Designing a minibinder against a DUF1798 family protein

The target was a DUF1798 family protein from Bacillaceae: MTENHQLMEYTTKLLEAVEYALDTFYKVKESGVDKDFYEIVRPFANQIKELNDKWKEMATEWVQKSKPDYLNKIQINTAADHIEIISIQAFFTQTSKKRFLDSAKSVKYILQTLLDALKNETK

The starting minibinder had this sequence: SRQAVEDVAREVAGLIKPLKPRADPKKVQGFIDRFEAIVAAAGGLSYDTTEAKLASLELDLVRALIAIPPKPNN

This is the structural model for those sequences.
């Protein structure tokens, strides 16, 4: 149960990070001004990578142990890859709206699905 | 689609720029060569195949950028 609480916490933090990235994406598109890579983008991406790598490890272990019908290891890995990309591409005006929003929607679905499953287990 | 290929290609090119001043020059050249090879081959590939190759390169570039150590002292 303590491991599941940690996974819930990391899943929630990643959901918050995706929402921040979405908000940033829209602000950058509106302003038309890229964020400085080394002063702004990379520090954020590094912070997210630390959370994301731990989340991926824990979520993969949970899926292997719980074996849910609705969530598999491939979906966890895909979400983790998209989170890495989102954490950088949110800051640039050239980023495709369709590609970014599709990726963010996919990630949010996976994170919310996992979070809901964990909440049911801890009750 | 053609637009999806153009979009991801533009995004890939944008990631190489911040990499150049701080990453190992041989590693940067490897990414450039890979990008140019994908573009050169695009006329003989489906749009879906080209897009997939560029998306894979995009992820590798993102990881390289995240892995860059702090600003060098010299």
């Amino acid at each position: 149960m303590t491991e599941n609480h940690q996974l819930m916490e990391y899943t929630t933090k990643l959901l918050e990070a995706v929402e921040y990235a979405l908000d940033t994406f829209y602000k950058v598109k509106e302003s038309g001004v890229d964020k400085d890579f080394y002063e702004i983008v990379r520090p954020f991406a590094n912070q997210i990578k630390e959370l994301n790598d731990k989340w991926k490890e824990m979520a993969t272990e949970w899926v292997q142990k719980s074996k849910p019908d609705y969530l598999n290891k491939i979906q966890i890995n895909t979400a983790a890859d998209h989170i890495e990309i989102i954490s950088i591409q949110a800051f640039f005006t050239q980023t495709s709206k369709k590609r970014f929003l599709d990726s963010a929607k996919s990630v949010k679905y996976i994170l919310q699905t996992l979070l809901d499953a964990l909440k049911n287990e801890t009750k | 689609s053609r637009q999806a290929v153009e979009d991801v290609a533009r995004e890939v090119a944008g990631l190489i720029k911040p990499l150049k001043p701080r990453a190992d020059p041989k590693k940067v050249q490897g990414f450039i060569d890979r990008f140019e090879a994908i573009v050169a081959a695009a006329g003989g590939l489906s749009y879906d195949t080209t897009e997939a190759k560029l998306a894979s390169l995009e992820l590798d570039l993102v990881r390289a950028l995240i892995a860059i150590p702090p600003k060098p002292n010299n």

Nothing was measured at the bench; every structure and every effect on binding was computed.

Round one tried Leu65Phe, and the predicted effect on binding was neutral. In the binder's third helix, leucine lay against the target's Phe37 and Ile88, and phenylalanine met the same pair. This hydrophobic patch apparently accepted a ring without rewarding it, so the starting design remained the incumbent, the best so far.

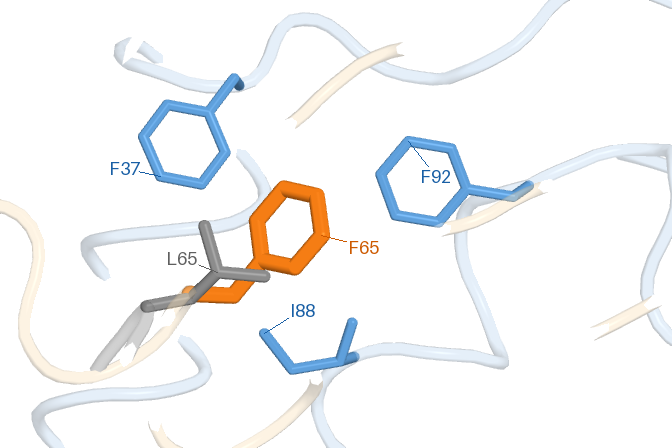
Leu65Phe is shown with the old side chain in gray, the new one in orange, and target residues Phe37, Ile88 and Phe92 in blue. Only one of the repeated predictions is pictured each time, with dashes for its possible hydrogen bonds; the text counts only contacts that most of the models share.

In round two, the Glu11Ile+Val62Ala variant performed far worse than the incumbent in the predictions. Glu11, in the binder's first helix, had formed a salt bridge with target Arg99 and a hydrogen bond to the backbone of target Ser96. Binder Val62 had rested on the target's Glu84, Ile85 and Ile88. The variant could not be placed reliably on the target. Losing the charge pair, shrinking a hydrophobic side chain, or both could have been responsible.

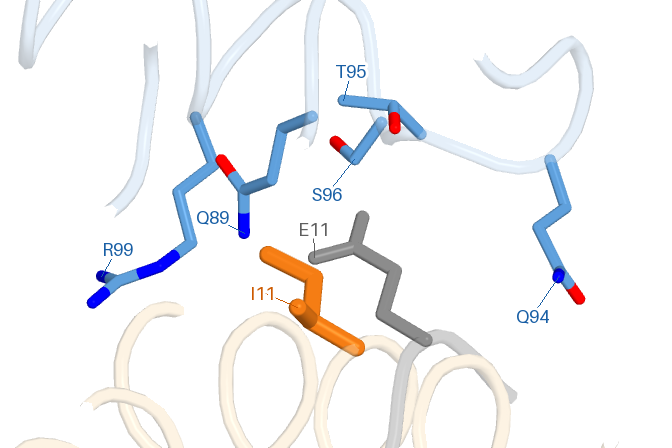
Glu11Ile is shown with target residues Thr95, Ser96 and Arg99.

In round three, Gly14Asn produced a predicted gain in binding. Glycine, in the first helix, had only grazed target Gln94, while asparagine brushed both that residue and target Phe92. The binder's Glu58 and Leu59 also picked up contacts. A side chain here may have improved the fit, though such light contacts offered little explanation. This variant became the incumbent.

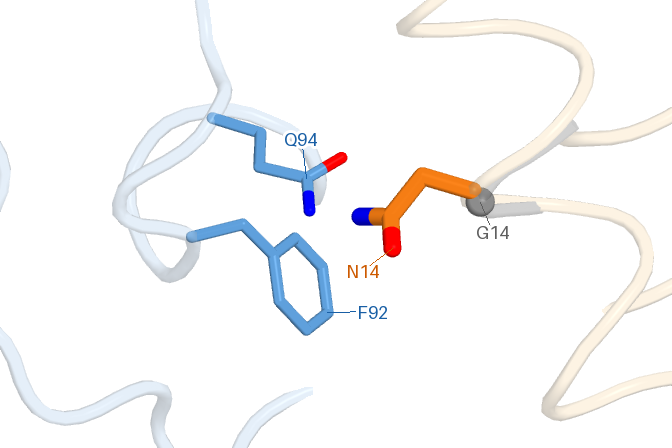
Gly14Asn is shown with target residues Phe92 and Gln94.

Round four brought Leu19Trp+Arg63Lys, and the computed effect on binding was strongly unfavorable. Binder position 19 hardly reached target Tyr38 with either side chain. In the third helix, Arg63 had formed salt bridges with the target's Asp81 and Glu84, whereas lysine kept only the one to Glu84. Arginine's broad charged group may have spanned the two acids better, but the tryptophan could also have contributed to the loss.

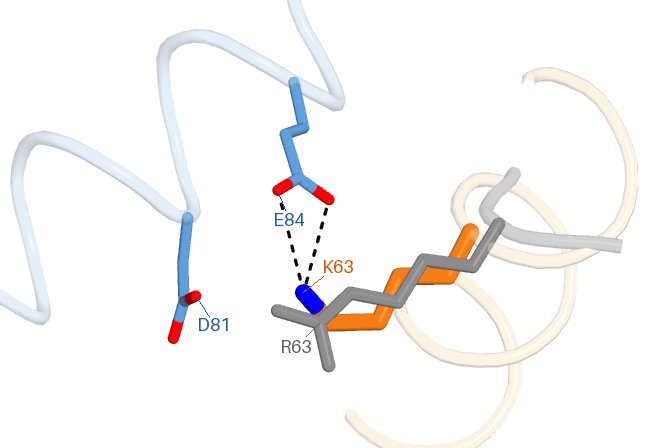
Arg63Lys is shown with target residues Asp81 and Glu84.

In round five, the Leu45Glu+Ile68Val variant was predicted to bind better than the incumbent. Both positions lay in binder loops, and position 45 made no lasting contact before or after. Valine at 68 kept the backbone hydrogen bond to target Arg42 and settled against the target's Phe37 and Tyr38. The smaller side chain may have suited those rings, although neither change was tested alone. Both were carried forward.

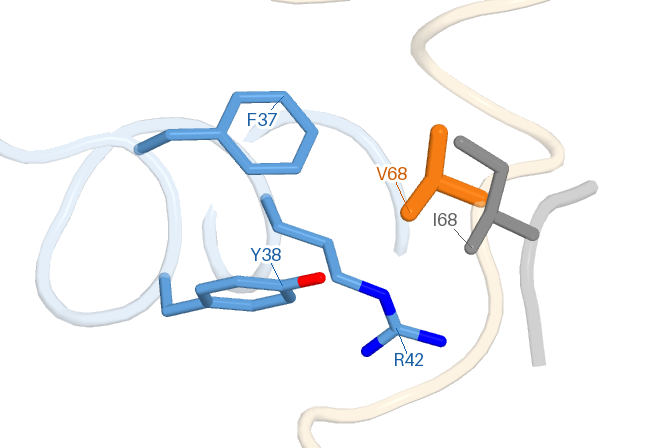
Ile68Val is shown with target residues Phe37, Tyr38 and Arg42.

Introduced into the new incumbent in round six, Leu59Lys produced a large loss in predicted binding. Leucine, in the third helix, had covered the target's Asp81 and Ile85. Lysine formed a salt bridge with Asp81 but no longer met Ile85, and binder Leu65 lost touch with target Ile88. The new charge pair was apparently a poor trade for hydrophobic packing.

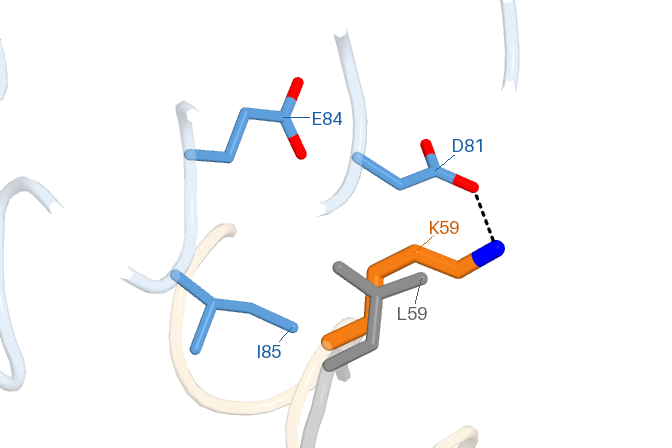
Leu59Lys is shown with target residues Asp81, Glu84 and Ile85.

Round seven tested Glu11Lys, whose modelled effect on binding was sharply unfavorable. Lysine lay against the target's Gln89 and Arg99, without glutamate's salt bridge or its hydrogen bond to target Ser96. Reversing the charge probably turned an attraction to Arg99 into a repulsion.

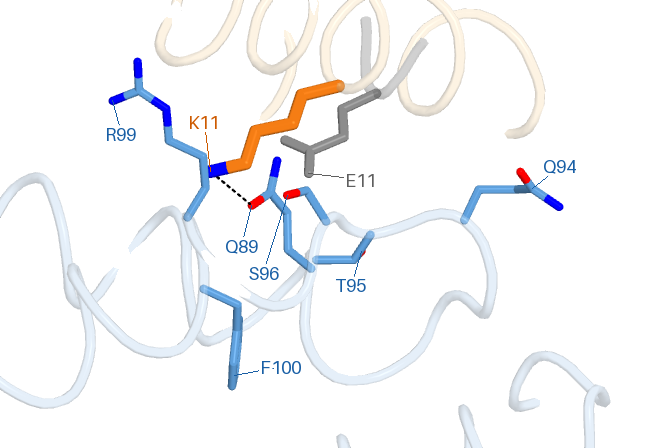
Glu11Lys is shown with target residues Gln89, Thr95, Ser96 and Arg99.

In round eight, the Glu58Tyr variant fared worse than the incumbent in the calculations. This third-helix glutamate had made a hydrogen bond to target Gln89 and a salt bridge with target Arg99. Tyrosine kept the hydrogen bond and added packing against the target's Ile85 and Gln89, but gave up the salt bridge. That suggested the charge was worth more than the extra surface.

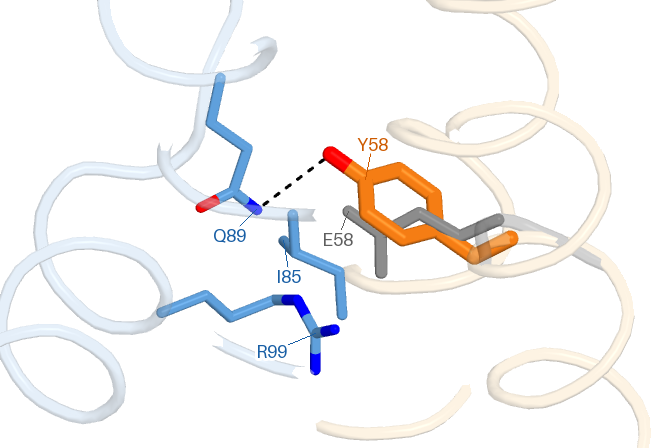
Glu58Tyr is shown with target residues Ile85, Gln89 and Arg99.

In round nine, Leu65Tyr lowered predicted binding. Tyrosine retained the contacts with the target's Phe37 and Ile88 and reached Phe92 as well, but the binder's neighboring Ile66 lost its hold on target Asn46, Glu84 and Ile88. Since phenylalanine had been tolerated here, albeit in an earlier incumbent, the likely difficulty was fitting tyrosine's hydroxyl into a hydrophobic patch.

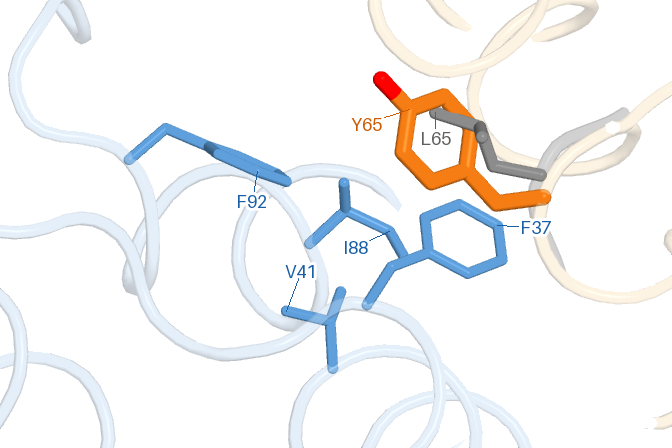
Leu65Tyr is shown with target residues Phe37, Val41, Ile88 and Phe92.

Round ten tried Val8Leu, and the predicted effect on binding was heavily unfavorable. Both side chains reached from the first helix to target Arg99. Farther away, some contacts formed and others broke, including the backbone hydrogen bond from binder Ile66 to target Asn46. The longer leucine may have shifted how the binder sat, but the contacts did not explain so large a loss.

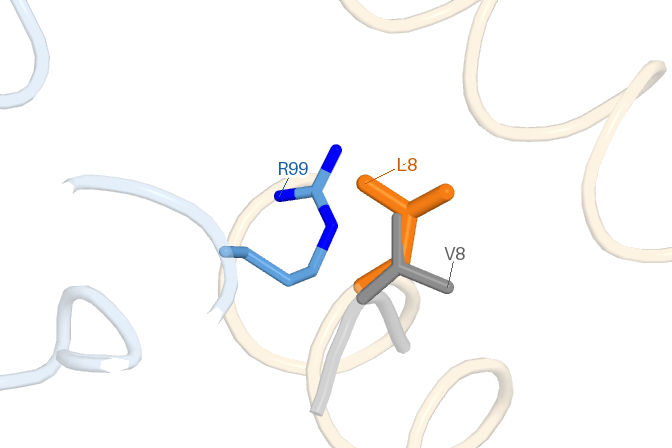
Val8Leu is shown with target residue Arg99.

In round eleven, the Glu11Tyr variant was predicted to perform far worse than the incumbent. The ring lay against the target's Gln89, Phe92 and Gln94, abandoning Thr95, Ser96 and Arg99. Hydrophobic, positive and aromatic replacements had now all fared badly here, the first alongside another change, which pointed to a need for the acidic group.

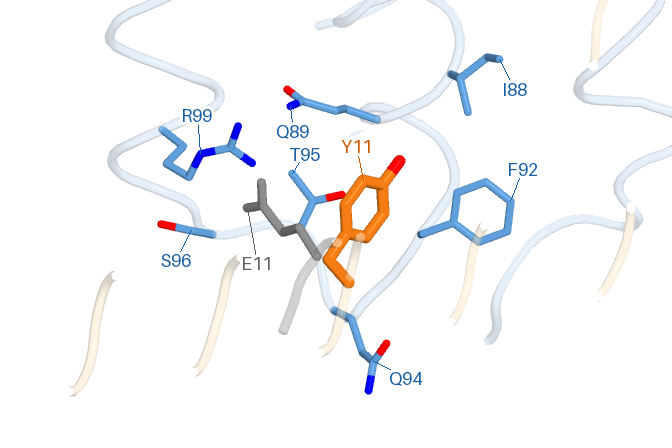
Glu11Tyr is shown with target residues Gln89, Phe92, Gln94, Ser96 and Arg99.

In round twelve, Ile66Tyr produced a steep drop in computed binding. Isoleucine, late in the third helix, had touched the target's Lys49, Glu84 and Ile88. Tyrosine kept those contacts and added hydrogen bonds to target Ser87 and the backbone of target Ala45. However, the backbone hydrogen bond to target Asn46 disappeared, as did the salt bridge between binder Glu11 and target Arg99. Making room for the ring may have disturbed the wider interface.

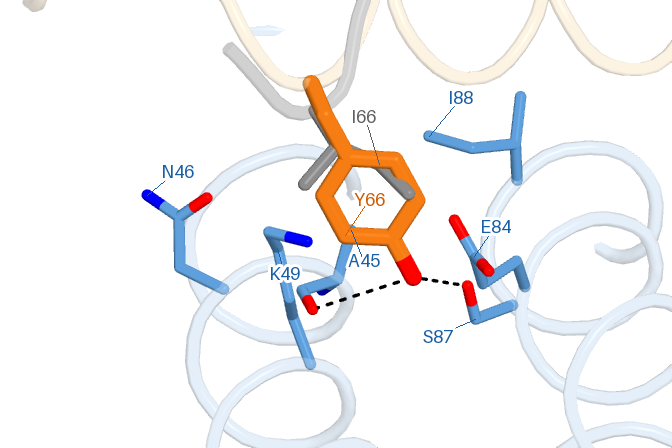
Ile66Tyr is shown with target residues Ala45, Asn46, Lys49, Glu84, Ser87 and Ile88.

Round thirteen tested Pro18Val, and its predicted effect on binding was favorable. Both residues rested on target Phe92, while the binder's Arg10 and Glu11 gained packing against the target's Gln94 and Arg99, respectively. Proline lacks the backbone hydrogen that helices use for bonding, so valine may have let the first helix sit better. The change joined the incumbent.

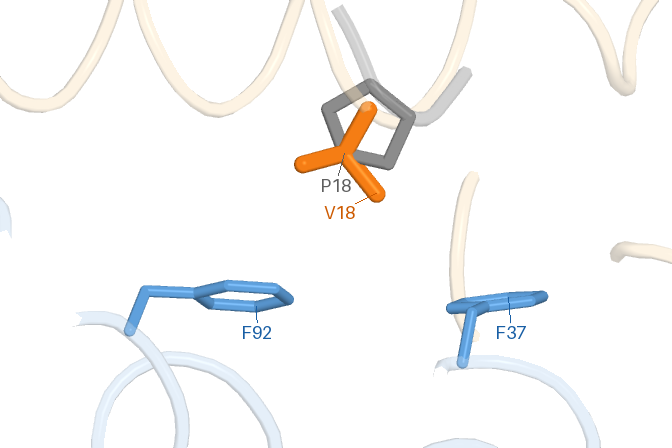
Pro18Val is shown with target residues Phe37 and Phe92.

In round fourteen, the Asp7Tyr+Arg22Val variant performed on par with the incumbent in the predictions. In the first helix, tyrosine still touched target Ser96 but lacked aspartate's hydrogen bond to it. In the following loop, valine met the target's Phe37 and Tyr38, as arginine had. Neither charge seemed essential, though opposing effects could have cancelled. The pair was not kept.

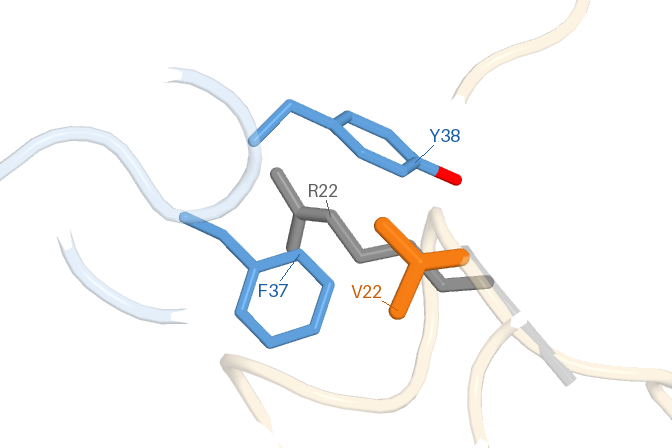
Arg22Val is shown with target residues Phe37 and Tyr38.

In round fifteen, Asn14Ser made no net difference to predicted binding. Serine leaned on target Gln94 as asparagine had, although binder Arg10 lost its hydrogen bond to that residue's backbone. Either small polar side chain seemed adequate, and asparagine stayed.

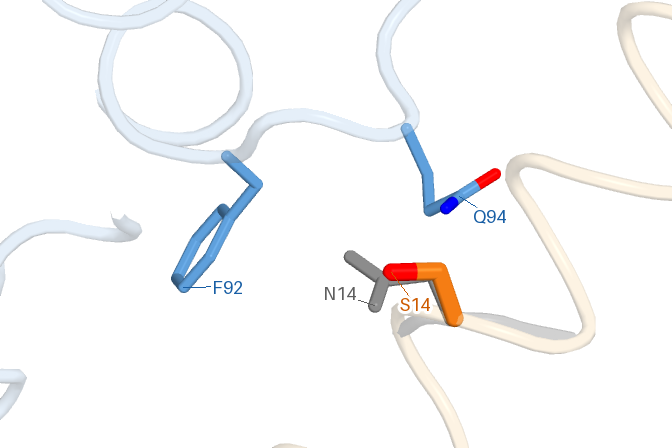
Asn14Ser is shown with target residues Phe92 and Gln94.

Round sixteen tried Lys71Phe, and the computed effect on binding was neutral. From the binder's tail, both lysine and phenylalanine lay against target Tyr38, suggesting that this contact needed neither a charge nor a ring in particular. The incumbent stood.

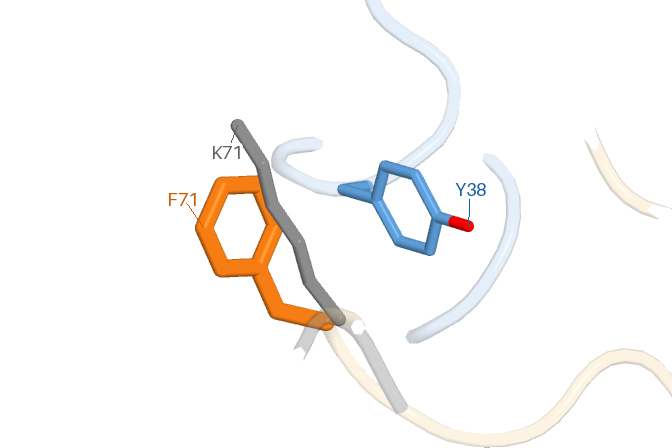
Lys71Phe is shown with target residue Tyr38.

The best design overall carried Gly14Asn+Pro18Val+Leu45Glu+Ile68Val. It was predicted to bind far better than the start, with a confidently modelled interface, and its sequence was: SRQAVEDVAREVANLIKVLKPRADPKKVQGFIDRFEAIVAAAGGESYDTTEAKLASLELDLVRALIAVPPKPNN

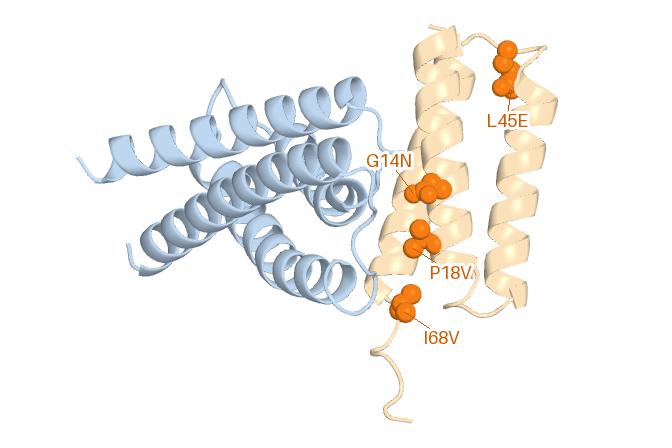
The final complex is shown with the target in pale blue, the binder in pale orange, and the side chains that differ from the start as orange spheres.

So what did this target want from a binder? The predictions favored glutamates at binder positions 11 and 58, both paired with target Arg99. They also favored hydrophobic side chains of moderate size along the third helix, where the binder's Leu59, Val62, Leu65 and Ile66 together covered the target's Ile85, Ile88 and Phe37, beside binder Arg63 bridging target Asp81 and Glu84. The evidence for Val62 and Arg63 came only from paired changes.

Around that core, the predictions favored valine at binder positions 8 and 18, a small polar residue at 14, and Val68 together with Glu45, while positions 7, 22 and 71 appeared more permissive. They argued against removing the acids facing target Arg99, placing lysine at binder position 59, lengthening the side chain at 8, or putting tyrosine at 65 or 66, even where the replacement made new contacts of its own.